A phenylalanine on one of the target's helices, with a run of alanines beside it, marked this site on a peroxiredoxin from Pseudomonadota. The binder was a two-helix minibinder of 66 residues. Every structure and binding outcome here came from computation, not experiment.

Target: MADKLAIMLLTVDPDHPHVCGTPFFQAAAAAAMDVEVEIYFASRSVRLLIKGVAEDIFPSDNRTKSVYGFMKDASELGVKFFACGGAMEPCDVTQEELVPECTGIAGAATFVTRVMDDDWKTITY

Starting binder: SRERRIERLRRAIPIFSKDQRNARRALDYLIRQGSDPESIRKAREEYLEFREAANINIERLRRLLN

Computed backbone of the complex, before any changes:
């Protein structure tokens, strides 16, 4: 039975705050069930990892919890965040600009290894 | 392991319970203000989602401790 989850974010980005909460909430829920969880930030989604960006956007109109709040809660439960290296230059993002919750930079092949690994389930947003 | 699962749940439950409480306060506020039905519906769905997450994890912990 798979007990590992890899999440790819492609279209979840700071320009669309209302879609940015669910991936992190679901990741936290999986981590609470002792699932090993990785989130890969590709394409424009890598901008969510830039310091200051996610803390200023809110998925809900009531603004009770920022996107960064959801990210920090997921990270506290052990969810690992990877910036996809191929997305950083096109988005003008450097490693120094990333939030401390970012685990590291991932190459393009890393997520594919999860897709091909029977121990991993994958979801793409 | 069972011990690791218990530790995970003990860390997660306060997180989801806080989200549930905050979502409930936001929902109650909108109802008191007579806000539009769509805003109330969205706030209720959020509250119910957080409540479900908290309750699932509380029940899982209860089972592991017994």
């Amino acid at each position: 039975m798979a007990d590992k989850l890899a999440i790819m974010l492609l279209t979840v980005d700071p320009d669309h705050p209302h879609v940015c909460g669910t991936p992190f909430f679901q990741a936290a829920a999986a981590a609470a069930m002792d699932v090993e969880v990785e989130i890969y930030f590709a394409s424009r989604s890598v901008r969510l990892l830039i310091k200051g960006v996610a803390e200023d956007i809110f998925p809900s109109d009531n603004r009770t919890k920022s996107v960064y709040g959801f990210m920090k809660d997921a990270s506290e439960l052990g969810v690992k965040f990877f910036a996809c290296g191929g997305a950083m230059e096109p988005c003008d993002v450097t490693q120094e600009e990333l939030v401390p919750e970012c685990t590291g930079i991932a190459g393009a092949a890393t997520f594919v290894t999860r897709v091909m690994d029977d121990d991993w389930k994958t979801i793409t947003y | 392991s069972r011990e690791r699962r218990i530790e995970r749940l003990r860390r997660a439950i306060p997180i989801f319970s806080k989200d549930q409480r905050n979502a409930r306060r936001a929902l109650d506020y909108l109802i008191r203000q007579g806000s539009d039905p769509e805003s109330i519906r969205k706030a209720r769905e959020e509250y119910l989602e957080f409540r479900e997450a908290a309750n699932i994890n509380i029940e899982r912990l209860r089972r592991l401790l017994n």

At the start, that phenylalanine, target F25, lay against binder F16, F50 and A53. Arginines early in binder helix 1 met target D34 and the backbone of E76 and L77, while the far end of the interface reached the target loop from P59 to K65. Each mutant was made from the running best, initially the starting binder.

## Mutant 1

Against the running best, F to W at position 16 with E to D at position 49 was predicted to give a better binder. On helix 1, W16 covered the same target residues as F16 had: F25, A28 and A29. On helix 2, D49 rested against target F25, which E49 had only grazed. The larger ring may have filled the space over the alanines better, though either mutation could have contributed. Both were carried forward.

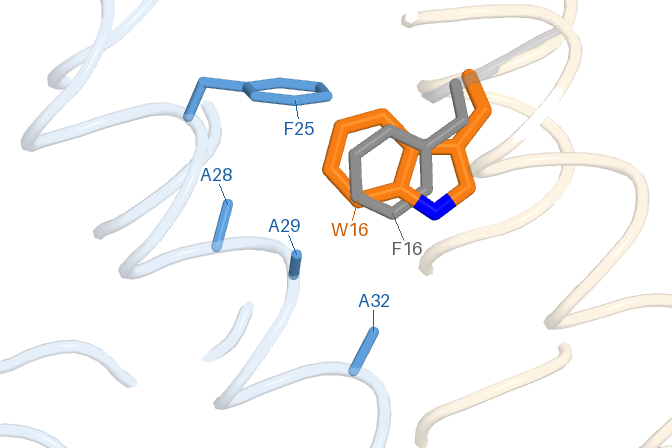
F to W at position 16 beside target F25, A28, A29 and A32, with the old side chain gray, the new one orange and target residues blue. The close-ups each come from a single predicted structure, whose polar contacts are dashed; some don't hold up in repeat predictions, and the text doesn't count them.

## Mutant 2

The computed outcome of R to S at position 8, L to V at position 9 and I to S at position 15 was a large loss, with no reliable pose. Binder R8 had hydrogen-bonded to the backbone of target A31 and L77 and formed a salt bridge with D34. Binder I15 had lain against target D73 and L77. Serine was probably too short for either role.

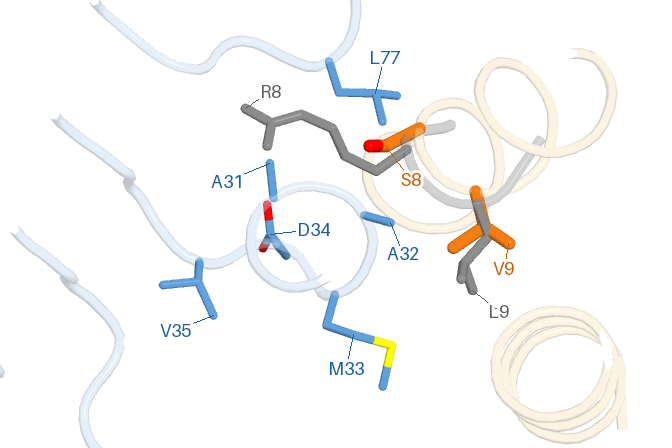
R to S at position 8 and L to V at position 9, overlaid on the earlier pose near target A31, D34 and L77.

## Mutant 3

With L to I at position 9, E to S at position 46 and F to I at position 50, affinity was expected to fall sharply. The binder could not be placed with confidence. Its E46 had hydrogen-bonded to target S60 and N62, and its F50 had touched target F25 and F70, so helix 2 may have lost polar and hydrophobic support together.

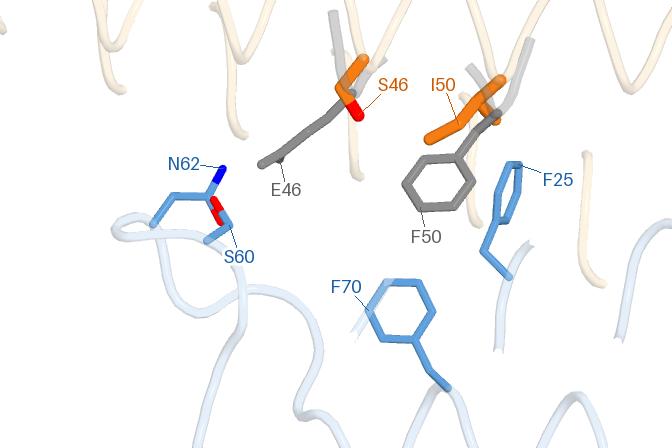
E to S at position 46 and F to I at position 50, overlaid on the earlier pose near target F25, S60, N62 and F70.

## Mutant 4

R to L at position 8, D to S at position 19 and N to Y at position 22 were predicted to leave a far poorer binder, with no dependable pose. Leucine could not supply the side-chain hydrogen bonds of binder R8, nor serine the salt bridge from binder D19 to target K65. Binder N22 had only brushed target T64.

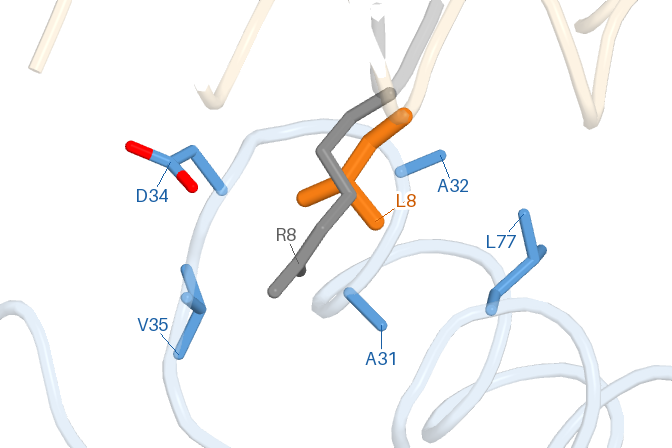
R to L at position 8, overlaid on the earlier pose near target A31, D34 and L77.

## Mutant 5

The modelled result of R to Q at position 5, R to F at position 8 and E to M at position 46 was a heavy loss, and placement was uncertain. Both arginines had met target D34, while binder E46 had bonded to the target loop. Removing polar contacts at both ends of the interface was a plausible cause.

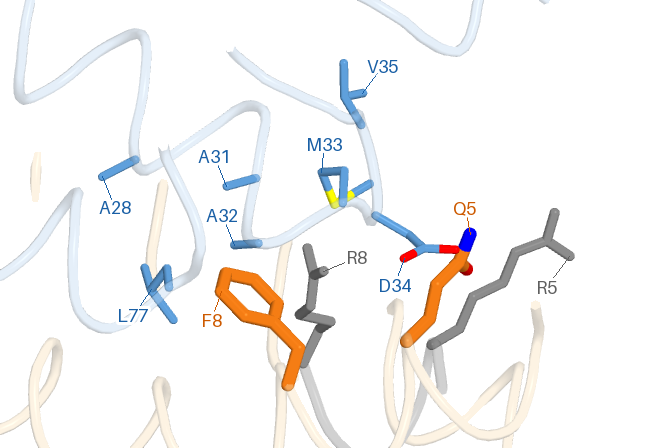
R to F at position 8 and R to Q at position 5, overlaid on the earlier pose near target A31, D34 and L77.

## Mutant 6

After R to K at position 11 and W to F at position 16, affinity was expected to decrease. Binder K11 kept the arginine's contacts with target E76 and L77, and binder F16 still covered target F25, A28 and A29. The contacts therefore did not explain the loss, although it fitted a preference for the larger ring.

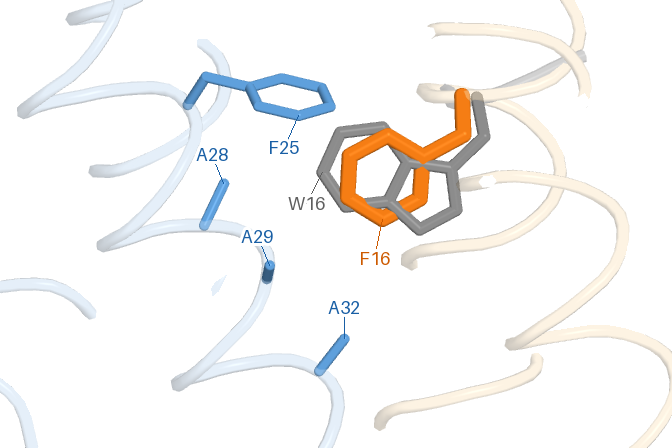
W to F at position 16 beside target F25, A28, A29 and A32.

## Mutant 7

Against the running best, R to I at position 4, R to Y at position 11 and D to N at position 19 were predicted to make a much poorer binder. No trustworthy pose emerged. Binder R4 and D19 had formed salt bridges with target D34 and K65 respectively, and binder R11 had bonded to the target's E76 backbone. The neutral replacements may have cost important charge pairing.

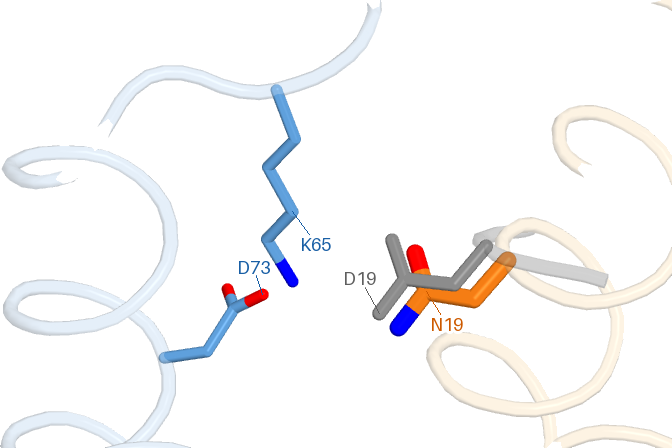
D to N at position 19, overlaid on the earlier pose near target K65 and D73.

## Mutant 8

The predicted outcome of R to K at position 11, K to E at position 42 and E to D at position 46 was an improvement. Binder K42 had made no steady contact, whereas E42 settled against target S60 and hydrogen-bonded to the backbone of D61, despite that residue's like charge. Binder D46 kept the bond to target S60 but not N62, and binder K11 touched target L77 without the E76 bond in this model. The new hold on the loop may have outweighed those losses. All three mutations were kept.

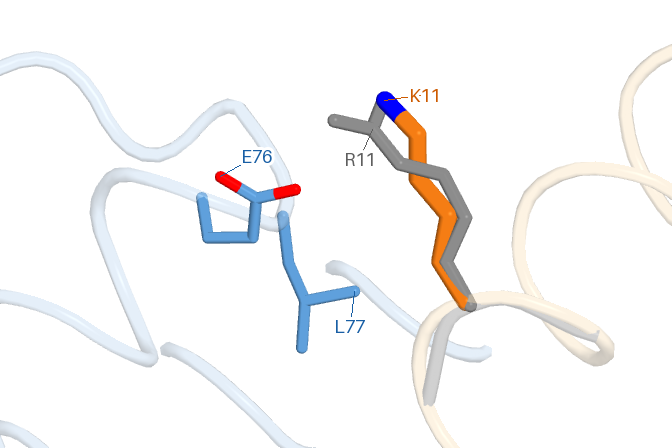
R to K at position 11 beside target E76 and L77.

## Mutant 9

With A to F at position 23, A to T at position 26 and F to V at position 50, affinity was expected to increase. The alanines had made little or no contact. Now binder F23 lay against target T64 and K65, and binder T26 met target N62 and hydrogen-bonded to T64. Binder I15 also gained contact with target E76. These additions apparently compensated for binder V50, which only skimmed target F25 and no longer reached F70. This mutant became the running best.

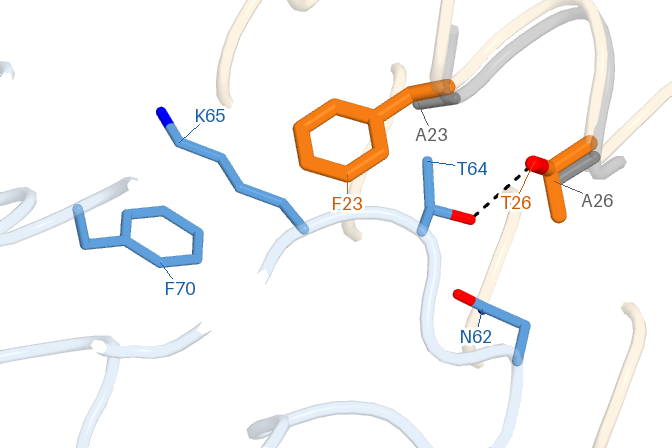
A to T at position 26 and A to F at position 23 beside target N62, T64, K65 and F70.

## Mutant 10

R to Q at position 5, R to T at position 8 and R to Q at position 62 were predicted to leave a far weaker binder, without a reliable pose. Binder R5 had leaned on target D34, and binder R8 had bonded to the target's L77 backbone. Binder R62 had no steady contact, making the helix 1 mutations the likelier cause.

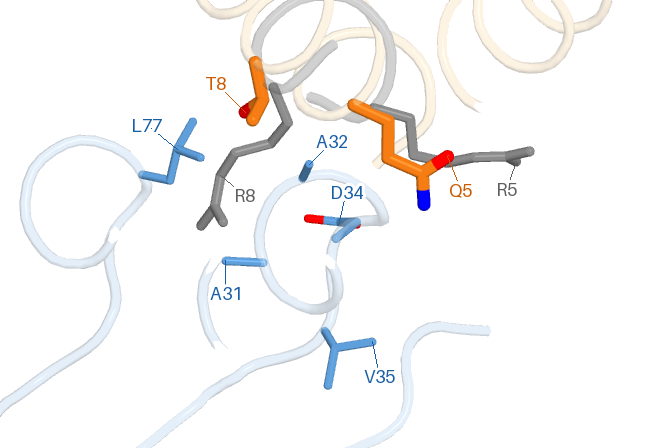
R to T at position 8 and R to Q at position 5, overlaid on the earlier pose near target D34 and L77.

## Mutant 11

The computed effect of F to D at position 23 and T to V at position 26 was a large loss. Binder D23 scarcely reached target T64 and no longer covered K65. Binder V26 still fitted against target N62 and T64 but lacked the hydroxyl for a hydrogen bond. Contacts from binder I15 to target E76 and binder D49 to target F25 also disappeared. The ring, the hydroxyl or both probably mattered.

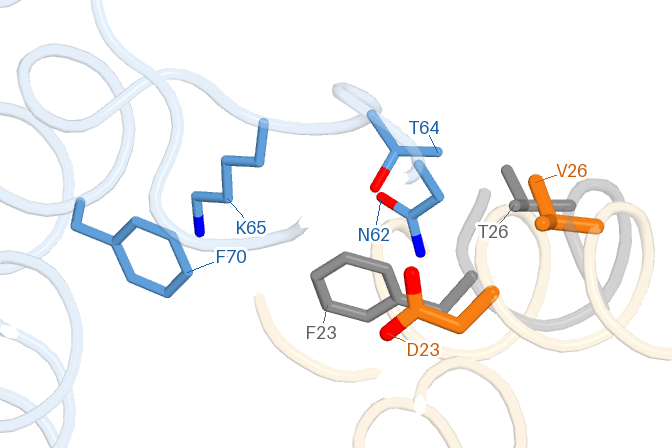
T to V at position 26 and F to D at position 23 beside target N62, T64 and K65.

## Mutant 12

Given R to T at position 8 and L to V at position 9, affinity was expected to drop steeply, and the pose was unresolved. Binder L9 had only grazed target A32 and M33, so the likelier cost was losing the long reach of binder R8 to the target's L77 backbone.

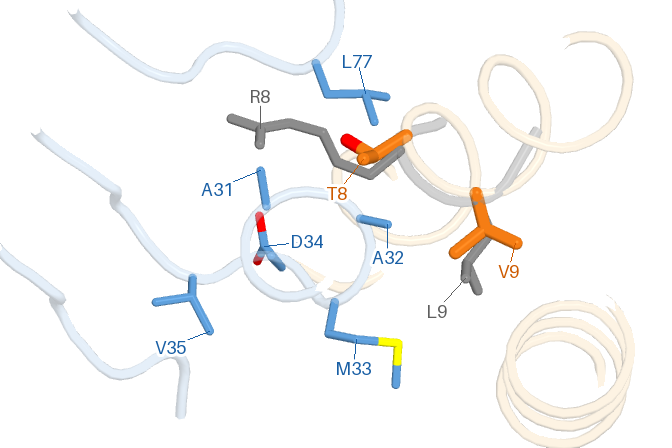
R to T at position 8 and L to V at position 9, overlaid on the earlier pose near target A32, M33 and L77.

## Mutant 13

R to I at position 8, R to G at position 25 and V to A at position 50 were predicted to give a poorer binder. Binder I8 sat against target A32 and D34 instead of bonding to L77, and neither G25 nor A50 steadily touched the target. Binder R5 gained a salt bridge with target D34, but binder K11 lost a bond to the target's E76 backbone, present in the running best, and binder A12 left target A32. The new packing seemingly could not offset these losses, and glycine may also have loosened helix 1.

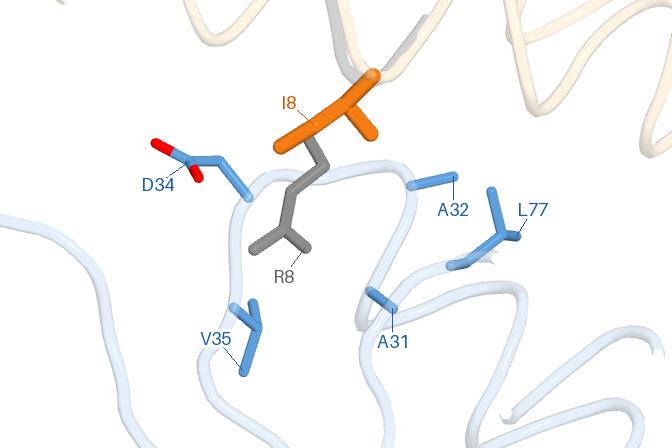
R to I at position 8 beside target A32, D34 and L77.

## Mutant 14

The modelled outcome of W to Q at position 16 and A to P at position 43 was a severe loss, with no credible placement. Glutamine removed the ring that had covered target F25, A28 and A29. Binder A43 had hardly touched target N62, but proline could have disrupted helix 2, so either mutation might have been responsible.

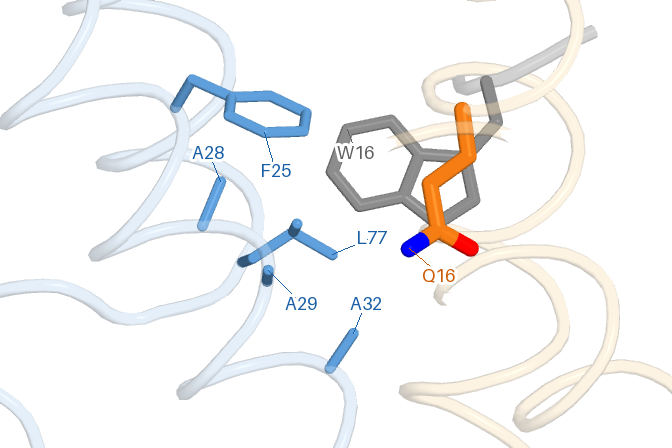
W to Q at position 16 with target F25, A28, A29, A32 and L77.

## Mutant 15

With F to R at position 23, E to I at position 42 and D to N at position 49, predicted affinity fell greatly and the pose became uncertain. Binder F23 had covered target T64 and K65, binder E42 had bonded to the target's D61 backbone, and binder D49 had met target F25. A weaker grip on the loop was one possible explanation.

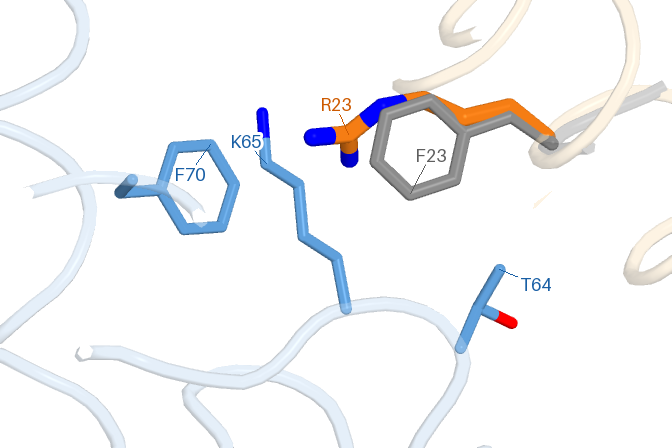
F to R at position 23, overlaid on the earlier pose near target T64, K65 and F70.

## Mutant 16

Against the running best, E to F at position 42, A to R at position 53 and N to D at position 57 were predicted to weaken binding. Binder F42 found no steady contact, and D57 stayed marginal. Binder R53 added target A29 to its F25 contact and binder W16 reached target L77, but binder A12, I15 and D49 parted from target A32, E76 and F25 respectively. The added packing apparently did not repay what was lost.

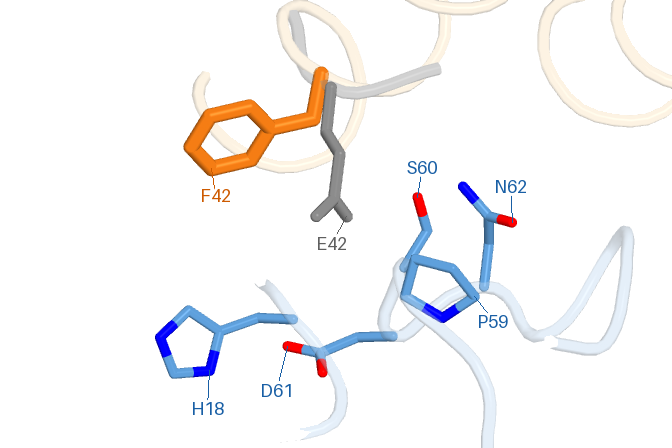
E to F at position 42 near target S60, D61 and N62.

## Mutant 17

The computed result of L to P at position 9, E to M at position 42 and N to D at position 57 was a large loss, leaving no dependable pose. Binder L9 and N57 had only brushed target A32 and M33. Proline may have distorted helix 1, and methionine was a poor substitute for the carboxylate bonded to the target's D61 backbone.

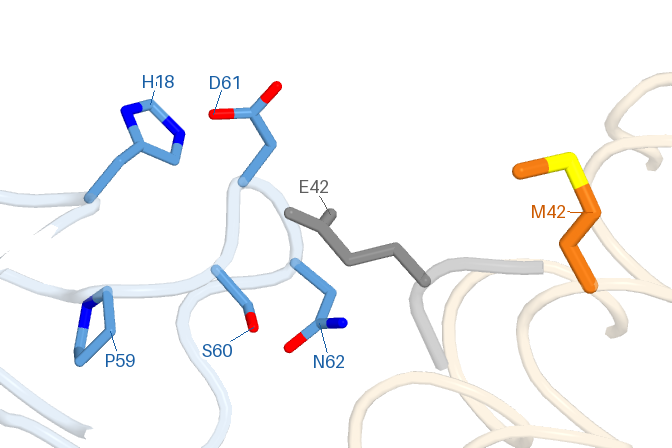
E to M at position 42, overlaid on the earlier pose near target S60, D61 and N62.

## Mutant 18

After E to Y at position 42 and D to T at position 46, affinity was expected to decrease sharply. The complex could not be modelled confidently. Binder E42 and D46 had hydrogen-bonded to target D61 and S60 respectively, suggesting that this loop suited carboxylates better than these hydroxyl-bearing side chains.

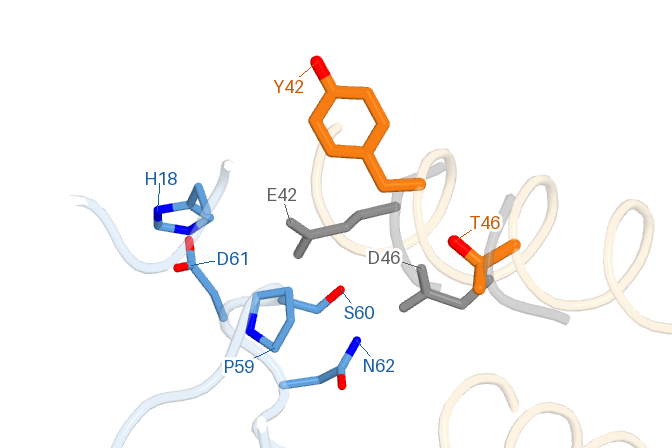
E to Y at position 42 and D to T at position 46, overlaid on the earlier pose near target S60, D61 and N62.

## Mutant 19

D to F at position 46 and R to P at position 60 were predicted to leave a far poorer binder. Binder F46 traded a hydrogen bond for packing against target P59 and S60, while binder E42 switched its bond from the target's D61 backbone to S60. Binder P60 lost the arginine's contact with target M33 and may have strained helix 2. Binder K11 also lost its bond to target E76, although binder V50 gained packing against target F25.

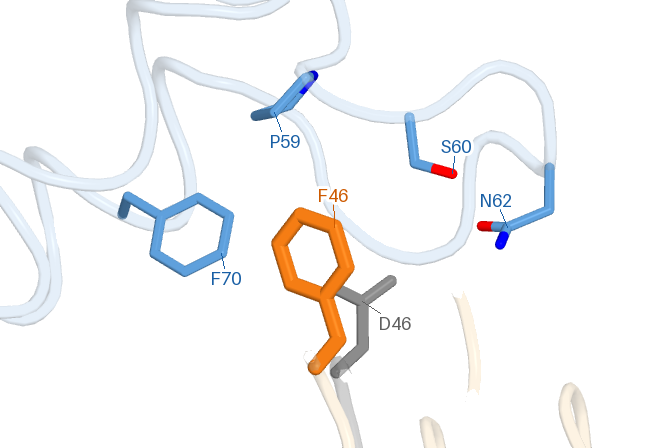
D to F at position 46 beside target P59, S60, N62 and F70.

## The resulting design

The overall best was mutant 9, which also carried the mutations of mutants 1 and 8. It was predicted to bind far better than the start, with a confidently modelled interface.

Final binder: SRERRIERLRKAIPIWSKDQRNFRRTLDYLIRQGSDPESIREAREDYLDVREAANINIERLRRLLN

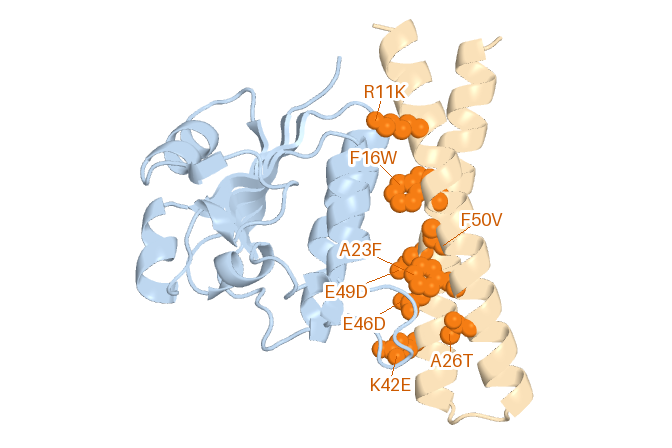
The final complex, with the target pale blue, the binder pale orange and side chains that differ from the start as orange spheres.

The predictions favored a large aromatic, binder W16, over target F25, A28 and A29, with binder D49 and A53 flanking F25 and the nonpolar binder A12 and I15 against target L77. Early in helix 1 they favored long, basic side chains: binder R4 and R5 at target D34, and binder R8 and K11 at the target's L77 and E76 backbone. Along the target loop, they favored binder D19 for a salt bridge, F23 for packing, and T26, E42 and D46 for hydrogen bonds. Binder position 50 could do without its ring when F23 and T26 were present.

Because mutations always came in groups, each of these preferences was an inference. Within that limit, the predictions argued against replacing binder R8, shrinking W16, putting a charge at position 23, exchanging the acids at positions 19, 42 and 46 for neutral residues, or placing proline in either helix.